The target is Squamosa promoter-binding protein 15 from Streptomyces adustus, or possibly one domain of it: MSWVANVMISVDMADNASVKTLSEWLRTEAPRRTQPEARGVGFLNLLTSTETNQWGGWKNPECAVWAGVLNHADLDALKQRVFETPWREPNMVQLLVMDQEESFFRIWMIRGNELRQFAPLQPNEEDEGFFEDAGFYLNG

The starting binder is a 94-residue minibinder: MRRLRVFTLEELIELYRRIDRAKDELIEEIEDPEEREVYYVLFAPPKVVAKAAEETEDPAQKRVLKPFLMYLFLLFASIMAEARKELRRRRRRR

Folding the sequences together gives this model.
């Protein structure tokens, strides 16, 4: 049973107001996983600048990243709420969740009429090419 | 063999620069424009968070951002490794 979840959501800058609404829903209305009549699991804070600066690249997608630590969150309800939010740029939405019982983030993105999970794999140093992509080489 | 060590914030920022460059090279090998867009969006958040961590002068902010960058690095390195394996597989089929 999950106790704590680390959550990040990345959105287009035009959708910061929608994240504020999501954050208030998390604070006041979101259901608790084991106590369905209890409400509120946490909130999100903006981690990144509100200015339109990007790290390299002309016209790369700009995004704003919000994060929070949620307590007893019903993660299916969170995913559903993110999917139901009327984002201005839904293709830019990326939800990242690390349940405290899992030591890695999972990613969901909105594509078409669904919230799709992407890239659930944990790092594996035995995978061919992993260390080369990360810039580390094993001695031996 | 060595396992990945705990990195300093400065090391993590450099690792994100390397991943961002590798991502650009990867995307140039992808023929489908829709698939390219998915990868551009997928890899956008870690570089924005790394930039925020590099630019802040607040030590407390750096301490908050560092653990996120560490877990995000592991995730995005894994995504990169899997994507490169898939592209090598596609080249062998041609």
């Amino acid at each position: 049973m999950s106790w704590v979840a680390n959550v990040m959501i990345s959105v287009d800058m035009a959708d910061n107001a929608s994240v504020k609404t999501l954050s208030e829903w998390l604070r006041t209305e979101a259901p608790r996983r084991t106590q369905p009549e209890a409400r509120g699991v946490g909130f999100l804070n903006l981690l990144t600048s509100t200015e339109t600066n990007q790290w390299g690249g002309w016209k790369n997608p700009e995004c704003a990243v919000w994060a929070g630590v949620l307590n007893h969150a019903d993660l299916d309800a969170l995913k559903q709420r993110v999917f139901e939010t009327p984002w201005r740029e839904p293709n830019m939405v990326q939800l990242l969740v690390m349940d405290q019982e899992e030591s890695f983030f999972r990613i969901w993105m909105i594509r078409g009429n669904e919230l799709r999970q992407f890239a659930p794999l944990q790092p594996n140093e035995e995978d061919e090419g992993f260390f080369e992509d990360a810039g580390f080489y094993l001695n031996g | 063999m060595r396992r990945l060590r705990v990195f300093t914030l400065e090391e993590l920022i450099e690792l994100y620069r390397r991943i961002d460059r590798a991502k650009d090279e990867l995307i140039e090998e992808i023929e489908d424009p829709e698939e390219r867009e998915v990868y551009y969006v997928l890899f956008a958040p870690p570089k924005v968070v790394a930039k925020a961590a590099e630019e802040t002068e607040d030590p407390a902010q750096k301490r908050v951002l560092k653990p996120f960058l560490m877990y995000l690095f592991l995730l995005f390195a894994s995504i990169m490794a899997e994507a490169r394996k898939e592209l090598r597989r596609r080249r062998r089929r041609r």

The site centres on target strands bearing Met8, Val65, Gln94, Leu96, Ile107 and Met109, with Phe105 in an adjoining loop. Target Trp55 and a stretch containing Pro123, Phe130 and Phe136 extend this largely hydrophobic surface. The binder meets it mainly with helices 2 and 3. All structures and changes in binding described here are computed, and none has been checked by measurement.

Is p.Arg3His predicted to undermine what the starting design already does well against the target?

Result: No, it keeps pace. Binder Arg3, in a loop, only grazes target Glu125, and histidine finds no lasting partner. There seems to be little to lose here, and the starting design remains the best so far.

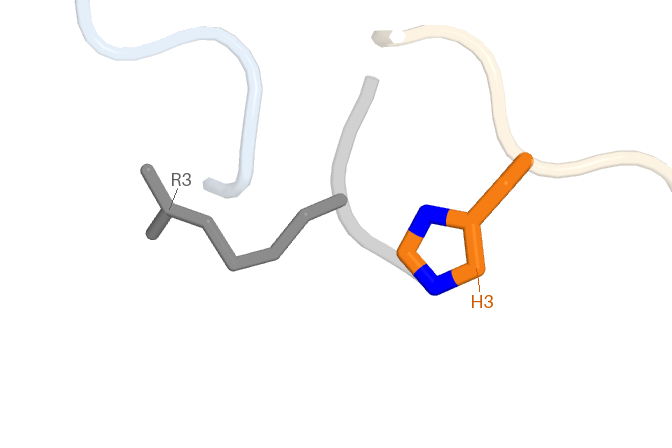
The site of p.Arg3His, with the old binder laid onto the new pose and no target residue near enough to draw; close-ups show old side chains in gray, new ones in orange and target residues in blue. The close-ups each come from a single predicted structure, whose polar contacts are dashed; the text goes by what most predictions agree on, which may be fewer bonds.

True or false: relative to the best design so far, p.Pro45Val/p.Phe73Val/p.Ser78Ala is predicted to favor binding.

Result: False; predicted binding is essentially unaffected. In helix 2, proline rests against target Ser10 and Gln94, which valine only brushes. In helix 3, Val73 gives up target Phe136, while Ala78 keeps target Pro123 and adds Pro120 and Phe130. Losses and gains may cancel, and the variant is set aside.

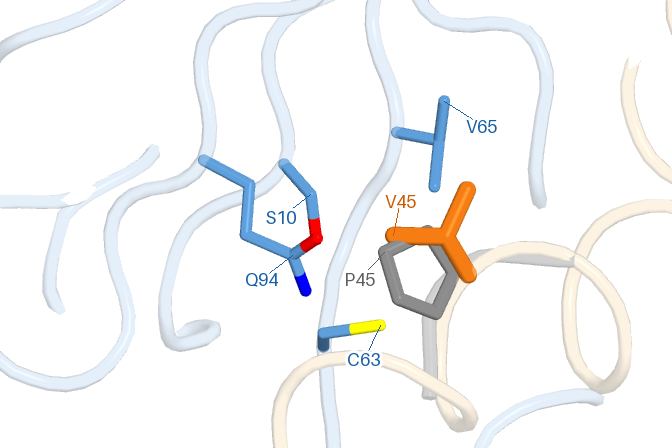
The p.Pro45Val mutation with target Ser10, Cys63, Val65 and Gln94.

Is p.Ser78Leu alone expected to bind better or worse than the best design so far?

Result: Worse. Leucine reaches the same target residues as alanine did, but binder Leu72, Phe76 and Ala77 lose their respective contacts with target Phe105, Ile107 and Phe130. The larger side chain may prop helix 3 away from the surface, so serine stays.

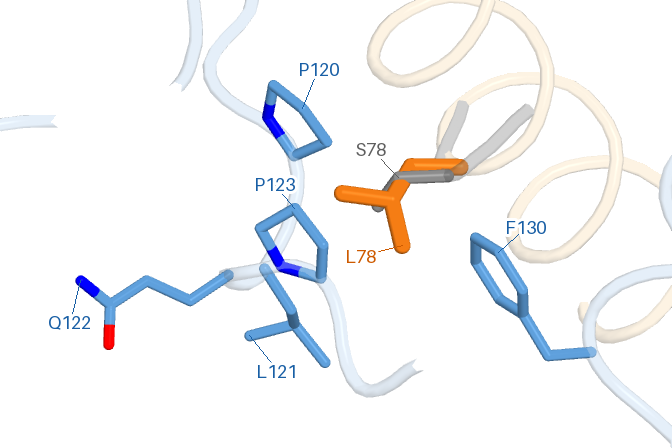
The p.Ser78Leu mutation with target Pro120, Pro123 and Phe130.

Does p.Lys47Arg/p.Val49Ala/p.Phe73Asp undermine the predicted binding of the best design so far?

Result: Yes, severely, and the binder shifts position. Arg47 keeps target Trp55 and adds a hydrogen bond to Asn60, but Ala49 loses valine's contact with target Val65. Asp73 puts a charge against target Phe136, where an aromatic ring used to lie. Either of the last two could be costly, though this discarded variant cannot separate them.

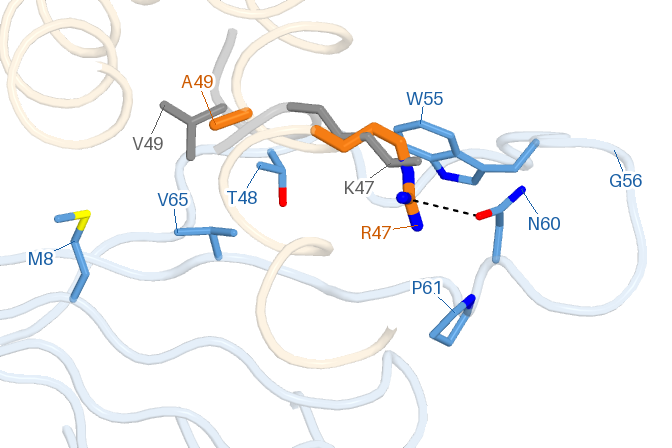
The p.Lys47Arg and p.Val49Ala mutations with target Thr48, Trp55, Asn60 and Val65.

True or false: p.Arg18Lys would improve predicted binding over the best design so far.

Result: False; the prediction hardly moves. Binder Arg18, in helix 1, has no consistent partner, whereas lysine lies against target Phe136. The charge is preserved, and binder Phe76 loses target Ile107, perhaps offsetting the gain. Arginine is retained.

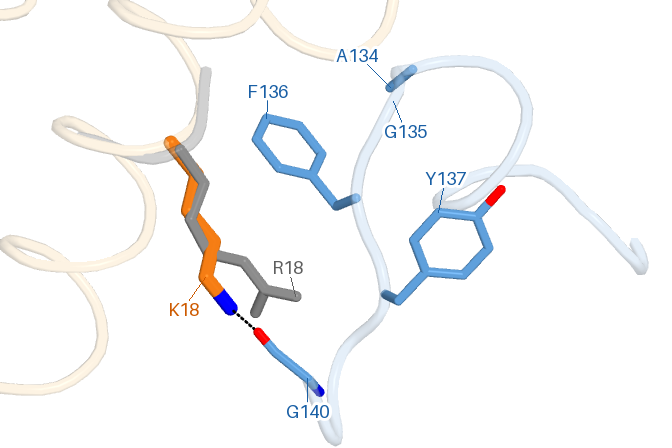
The p.Arg18Lys mutation with target Ala134, Phe136 and Tyr137.

Does the prediction place p.Phe7Tyr above or below the best design so far?

Result: Neither; binding looks about equal. Binder Phe7 sits in a loop without a stable target contact, and tyrosine merely skims target Phe131. An added hydroxyl at the margin seems to matter little, and it is not adopted.

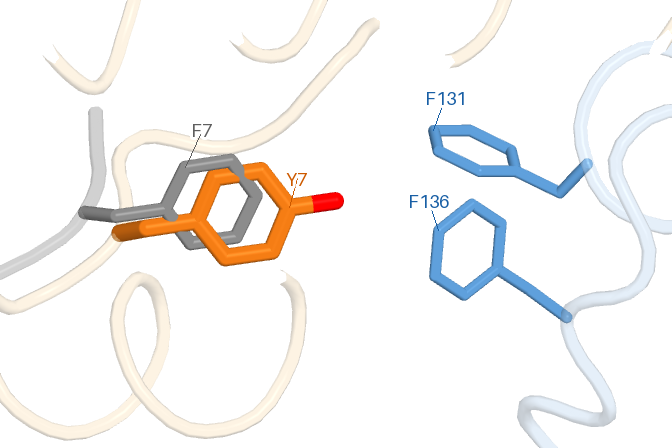
The p.Phe7Tyr mutation with target Phe131 and Phe136.

Is p.Phe76Leu expected to undermine what the best design so far does well?

Result: Yes, it undermines it. The ring on helix 3 presses against target Ile107, while leucine makes no lasting contact. Binder Leu42 also loses its backbone hydrogen bond to target Gln94. Being hydrophobic is apparently not enough without the reach of the ring, and Phe76 stays.

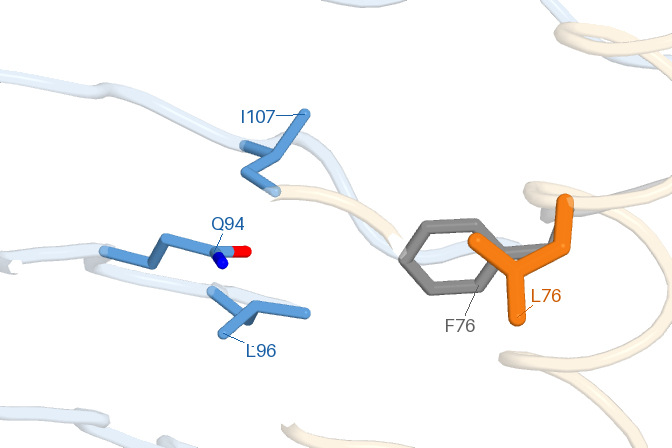
The p.Phe76Leu mutation with target Gln94, Leu96 and Ile107.

True or false: relative to the best design so far, p.Ile19Leu/p.Glu34Asp/p.Ala81Gln is predicted to favor binding.

Result: True. Leu19 in helix 1 meets target Phe136, where isoleucine had no regular contact. Gln81 in helix 3 settles against target Phe130 and Asp133, which alanine scarcely reached, and binder Arg88 gains a salt bridge to Asp133. Position 34 in helix 2 has no steady partner either way. No single mutation can claim the gain, and all three are carried forward as the best design so far.

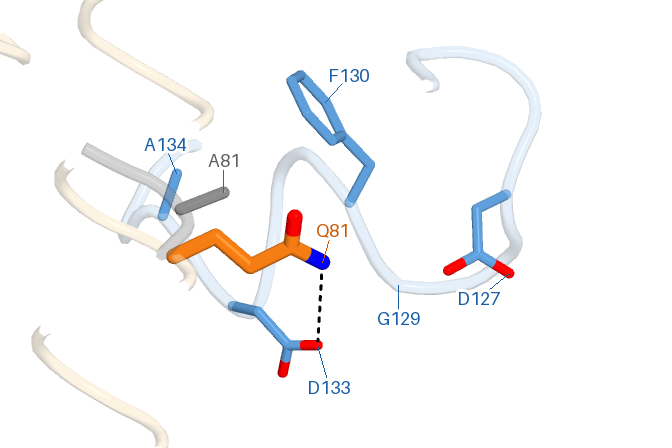
The p.Ala81Gln mutation with target Phe130, Asp133 and Ala134.

Does p.Gln81Arg leave predicted binding better or worse than in the best design so far?

Result: Neither; the two look about equal. Arginine keeps glutamine's contacts and forms salt bridges with target Asp127 and Asp133, but binder Arg88 loses its own bridge to Asp133. The arginines may be competing for the same acid. Gln81 remains.

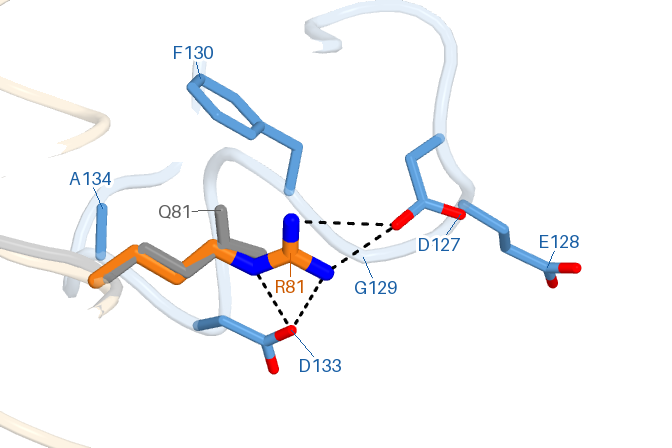
The p.Gln81Arg mutation with target Asp127, Phe130 and Asp133.

Does p.Leu19Val undermine the modelled binding of the best design so far?

Result: Yes, by a wide margin. Valine touches target Ala134 in place of Phe136, and binder Phe76 loses target Leu96. Like the original isoleucine, valine branches close to the backbone and fails to hold Phe136. Leucine's shape probably suits that ring better, and it is kept.

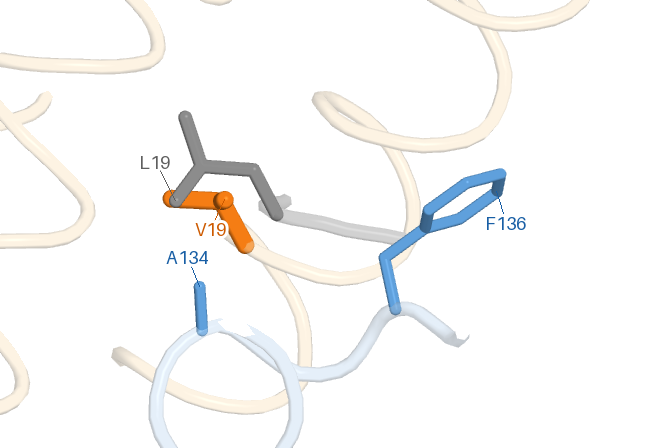
The p.Leu19Val mutation with target Ala134 and Phe136.

True or false: p.Phe76Leu would favor predicted binding when made in the current best design.

Result: False; it is predicted to disfavor binding strongly. Binder Phe76 now lies against both Leu96 and Ile107 of the target, and leucine holds neither. The backbone hydrogen bond from binder Leu42 to target Gln94 disappears again, suggesting that the ring also helps seat helix 2. The mutation is dropped.

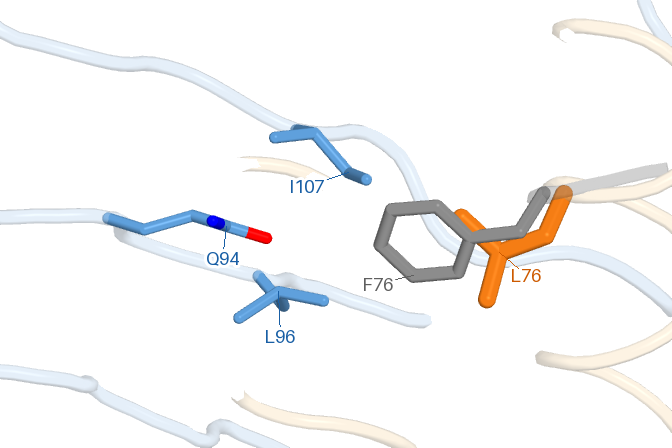
The p.Phe76Leu mutation in the newer design, with target Gln94, Leu96 and Ile107.

Is p.Val49Leu expected to bind better or worse than the best design so far?

Result: Neither; binding looks much the same. Leucine keeps valine's contact with target Val65 and extends from helix 2 to target Met8 and Leu47. This hydrophobic patch seems to accept extra bulk without rewarding it, so valine stays.

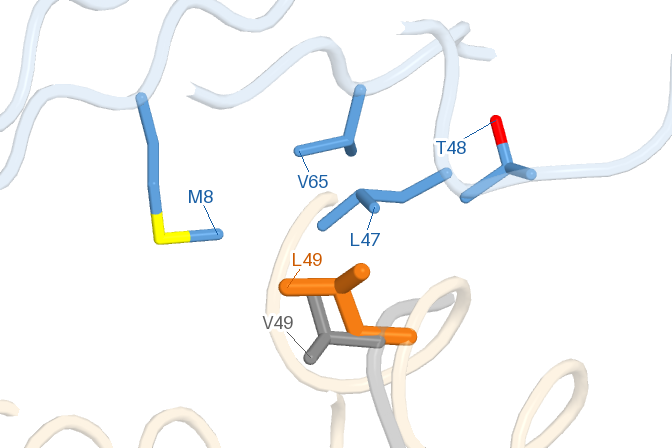
The p.Val49Leu mutation with target Met8, Leu47, Thr48 and Val65.

Is p.Phe76Asn predicted to undermine what the best design so far does well?

Result: Yes, greatly. Asparagine loses the ring's contacts with target Leu96 and Ile107, and a short, polar side chain is a poor match for these nonpolar residues. Since leucine also fell short, lost size is the likely common cause. Phe76 is retained.

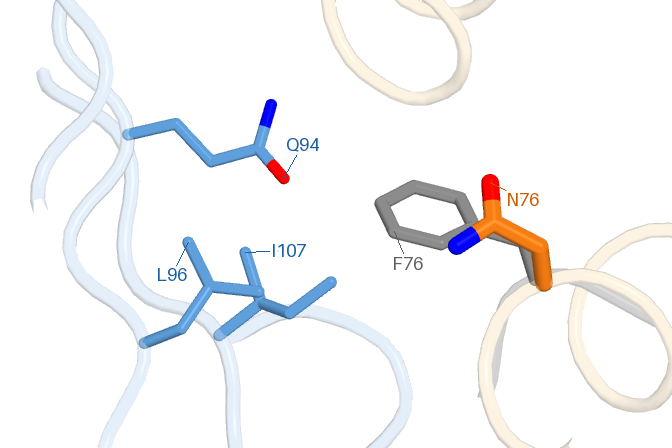
The p.Phe76Asn mutation with target Gln94, Leu96 and Ile107.

True or false: relative to the best design so far, p.Tyr40Arg is expected to favor binding.

Result: False; predicted binding stays about level. At this stage neither tyrosine nor arginine at this helix 2 position engages the target consistently. That may be why so different a side chain changes so little. Tyrosine remains.

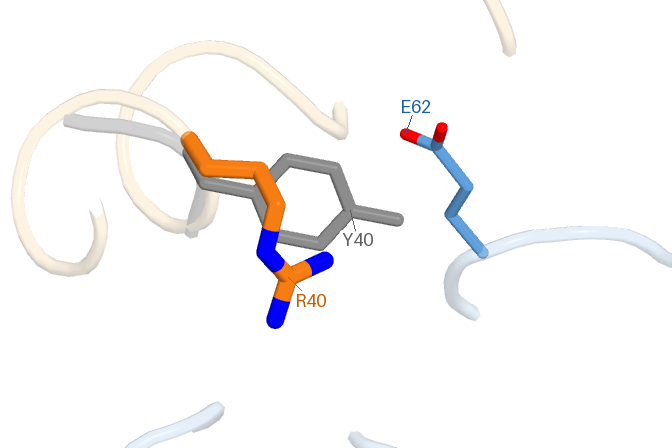
The p.Tyr40Arg mutation with target Glu62.

Does p.Leu42Phe make predicted binding better or worse than in the best design so far?

Result: Much worse. Phenylalanine on helix 2 preserves the backbone hydrogen bond to target Gln94 and the contact with Met109, and adds Ile107 and Phe118. However, binder Phe76 loses Ile107 and binder Val38 loses Phe118. The new ring appears to displace its neighbours from those same partners, so leucine stays.

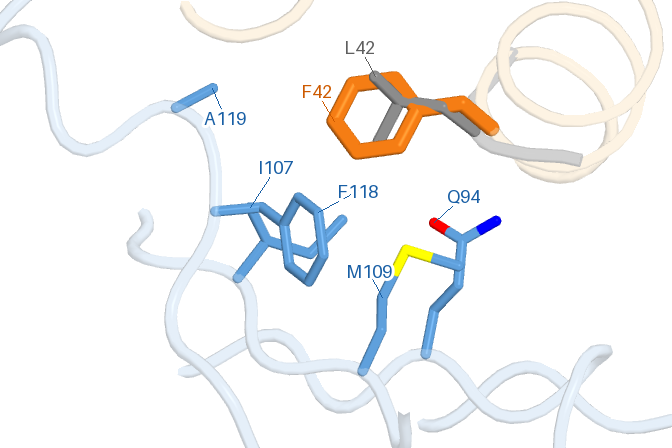
The p.Leu42Phe mutation with target Gln94, Ile107, Met109 and Phe118.

Does p.Phe68Leu undermine the predicted binding of the best design so far?

Result: No, it builds on it. Phenylalanine on helix 3 touches target Asn6 and Met98, whereas leucine keeps Asn6 and trades Met98 for Met8 and Phe105. A smaller, more flexible side chain may nestle better there. The contacts alone do not settle this, since Phe68 also touched Met8 and Phe105 in the starting design. This variant becomes the best design so far.

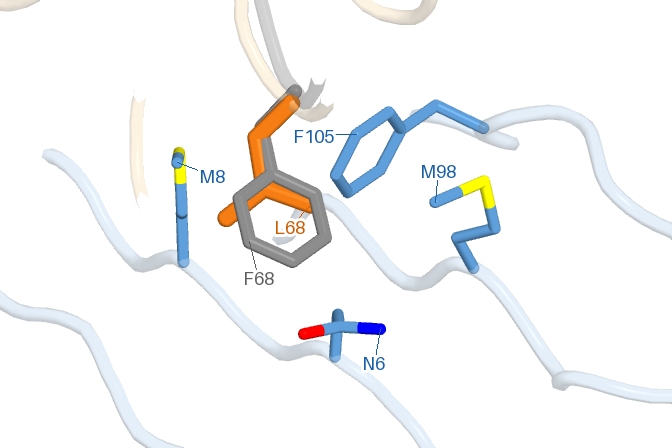
The p.Phe68Leu mutation with target Asn6, Met8, Met98 and Phe105.

True or false: p.Val48Tyr is predicted to favor binding over the best design so far.

Result: False; computed binding is about the same. Tyrosine on helix 2 keeps target Thr48 and Cys63, gives up Val65, and reaches Pro61 and Glu62, hydrogen bonding to the latter. Binder Lys51 meanwhile loses target Trp55. The polar gains may only repay the lost packing, and valine is kept.

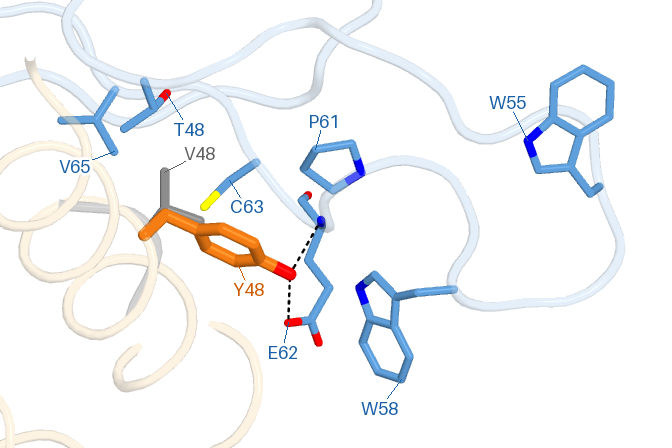
The p.Val48Tyr mutation with target Thr48, Pro61, Glu62, Cys63 and Val65.

Is p.Leu74Phe expected to bind better or worse than the best design so far?

Result: Worse. The ring on helix 3 keeps leucine's contacts with target Pro123 and Glu125 and adds Phe130 and Phe131. Yet binder Ser78 loses Phe130, and binder Leu68 and Pro45 lose target Asn6 and Cys63, respectively. Added bulk may disturb how the binder sits, so Leu74 stays.

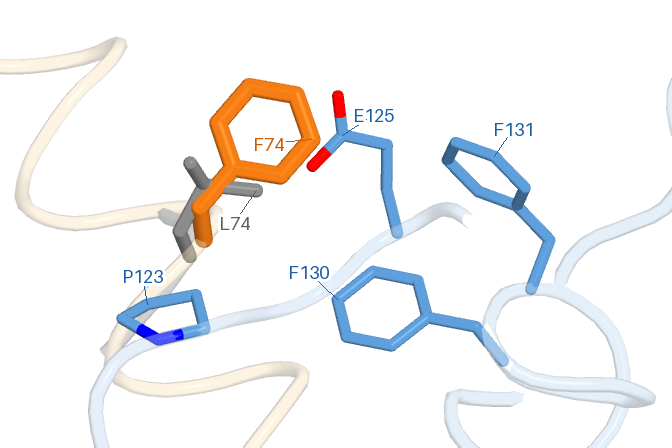
The p.Leu74Phe mutation with target Pro123, Glu125, Phe130 and Phe131.

Is p.Lys85Arg predicted to undermine what the best design so far does well?

Result: No, it keeps pace. Lysine on helix 3 is only loosely in touch with target Asp133, while arginine forms salt bridges with Asp127 and Asp133. Such pairs may gain little when water competes for the charges. Lysine is retained.

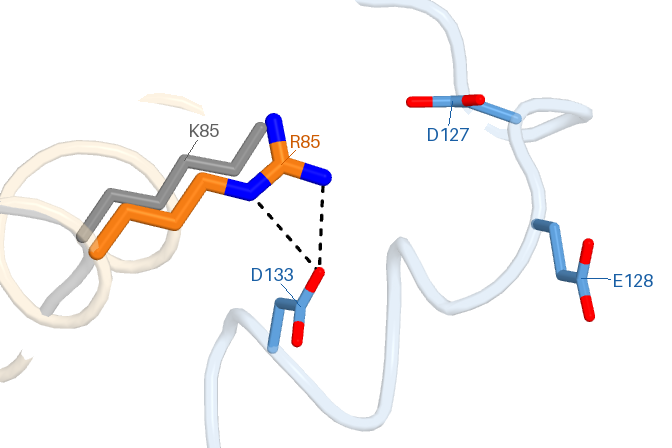
The p.Lys85Arg mutation with target Asp127, Glu128 and Asp133.

The best design overall carries p.Ile19Leu/p.Glu34Asp/p.Phe68Leu/p.Ala81Gln. It is predicted to bind far better than the starting design, and its interface is modelled with confidence. Its sequence is: MRRLRVFTLEELIELYRRLDRAKDELIEEIEDPDEREVYYVLFAPPKVVAKAAEETEDPAQKRVLKPLLMYLFLLFASIMQEARKELRRRRRRR

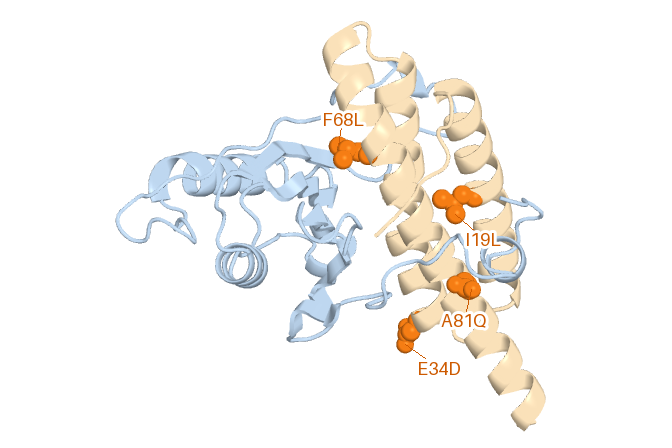
The final complex, with the target in pale blue, the binder in pale orange and side chains that differ from the start as orange spheres.

The predictions favor a closely fitted hydrophobic core. Binder position 76 does best with phenylalanine against target Leu96 and Ile107. Leucine is preferred at binder position 19 against target Phe136, at 42 against Met109, at 68 against Met8 and Phe105, and at 74 against Pro123. Binder position 78 suits a small residue, while 48 and 49 tolerate larger ones without clear benefit. The final model also has binder Tyr71, Leu72 and Leu75 against target Phe105, and backbone hydrogen bonds from binder Val41 and Leu42 to target Gln94. Near target Phe130 and Asp133, binder position 81 accepts a long polar side chain, either glutamine or arginine.

The predictions argue against shrinking binder positions 19 or 76, and against putting phenylalanine at 42 or 74 or leucine at 78. Extra salt bridges to target Asp127 and Asp133 bring no clear predicted gain. Above all, the models favor side chains that reach the target while leaving their neighbours' contacts intact.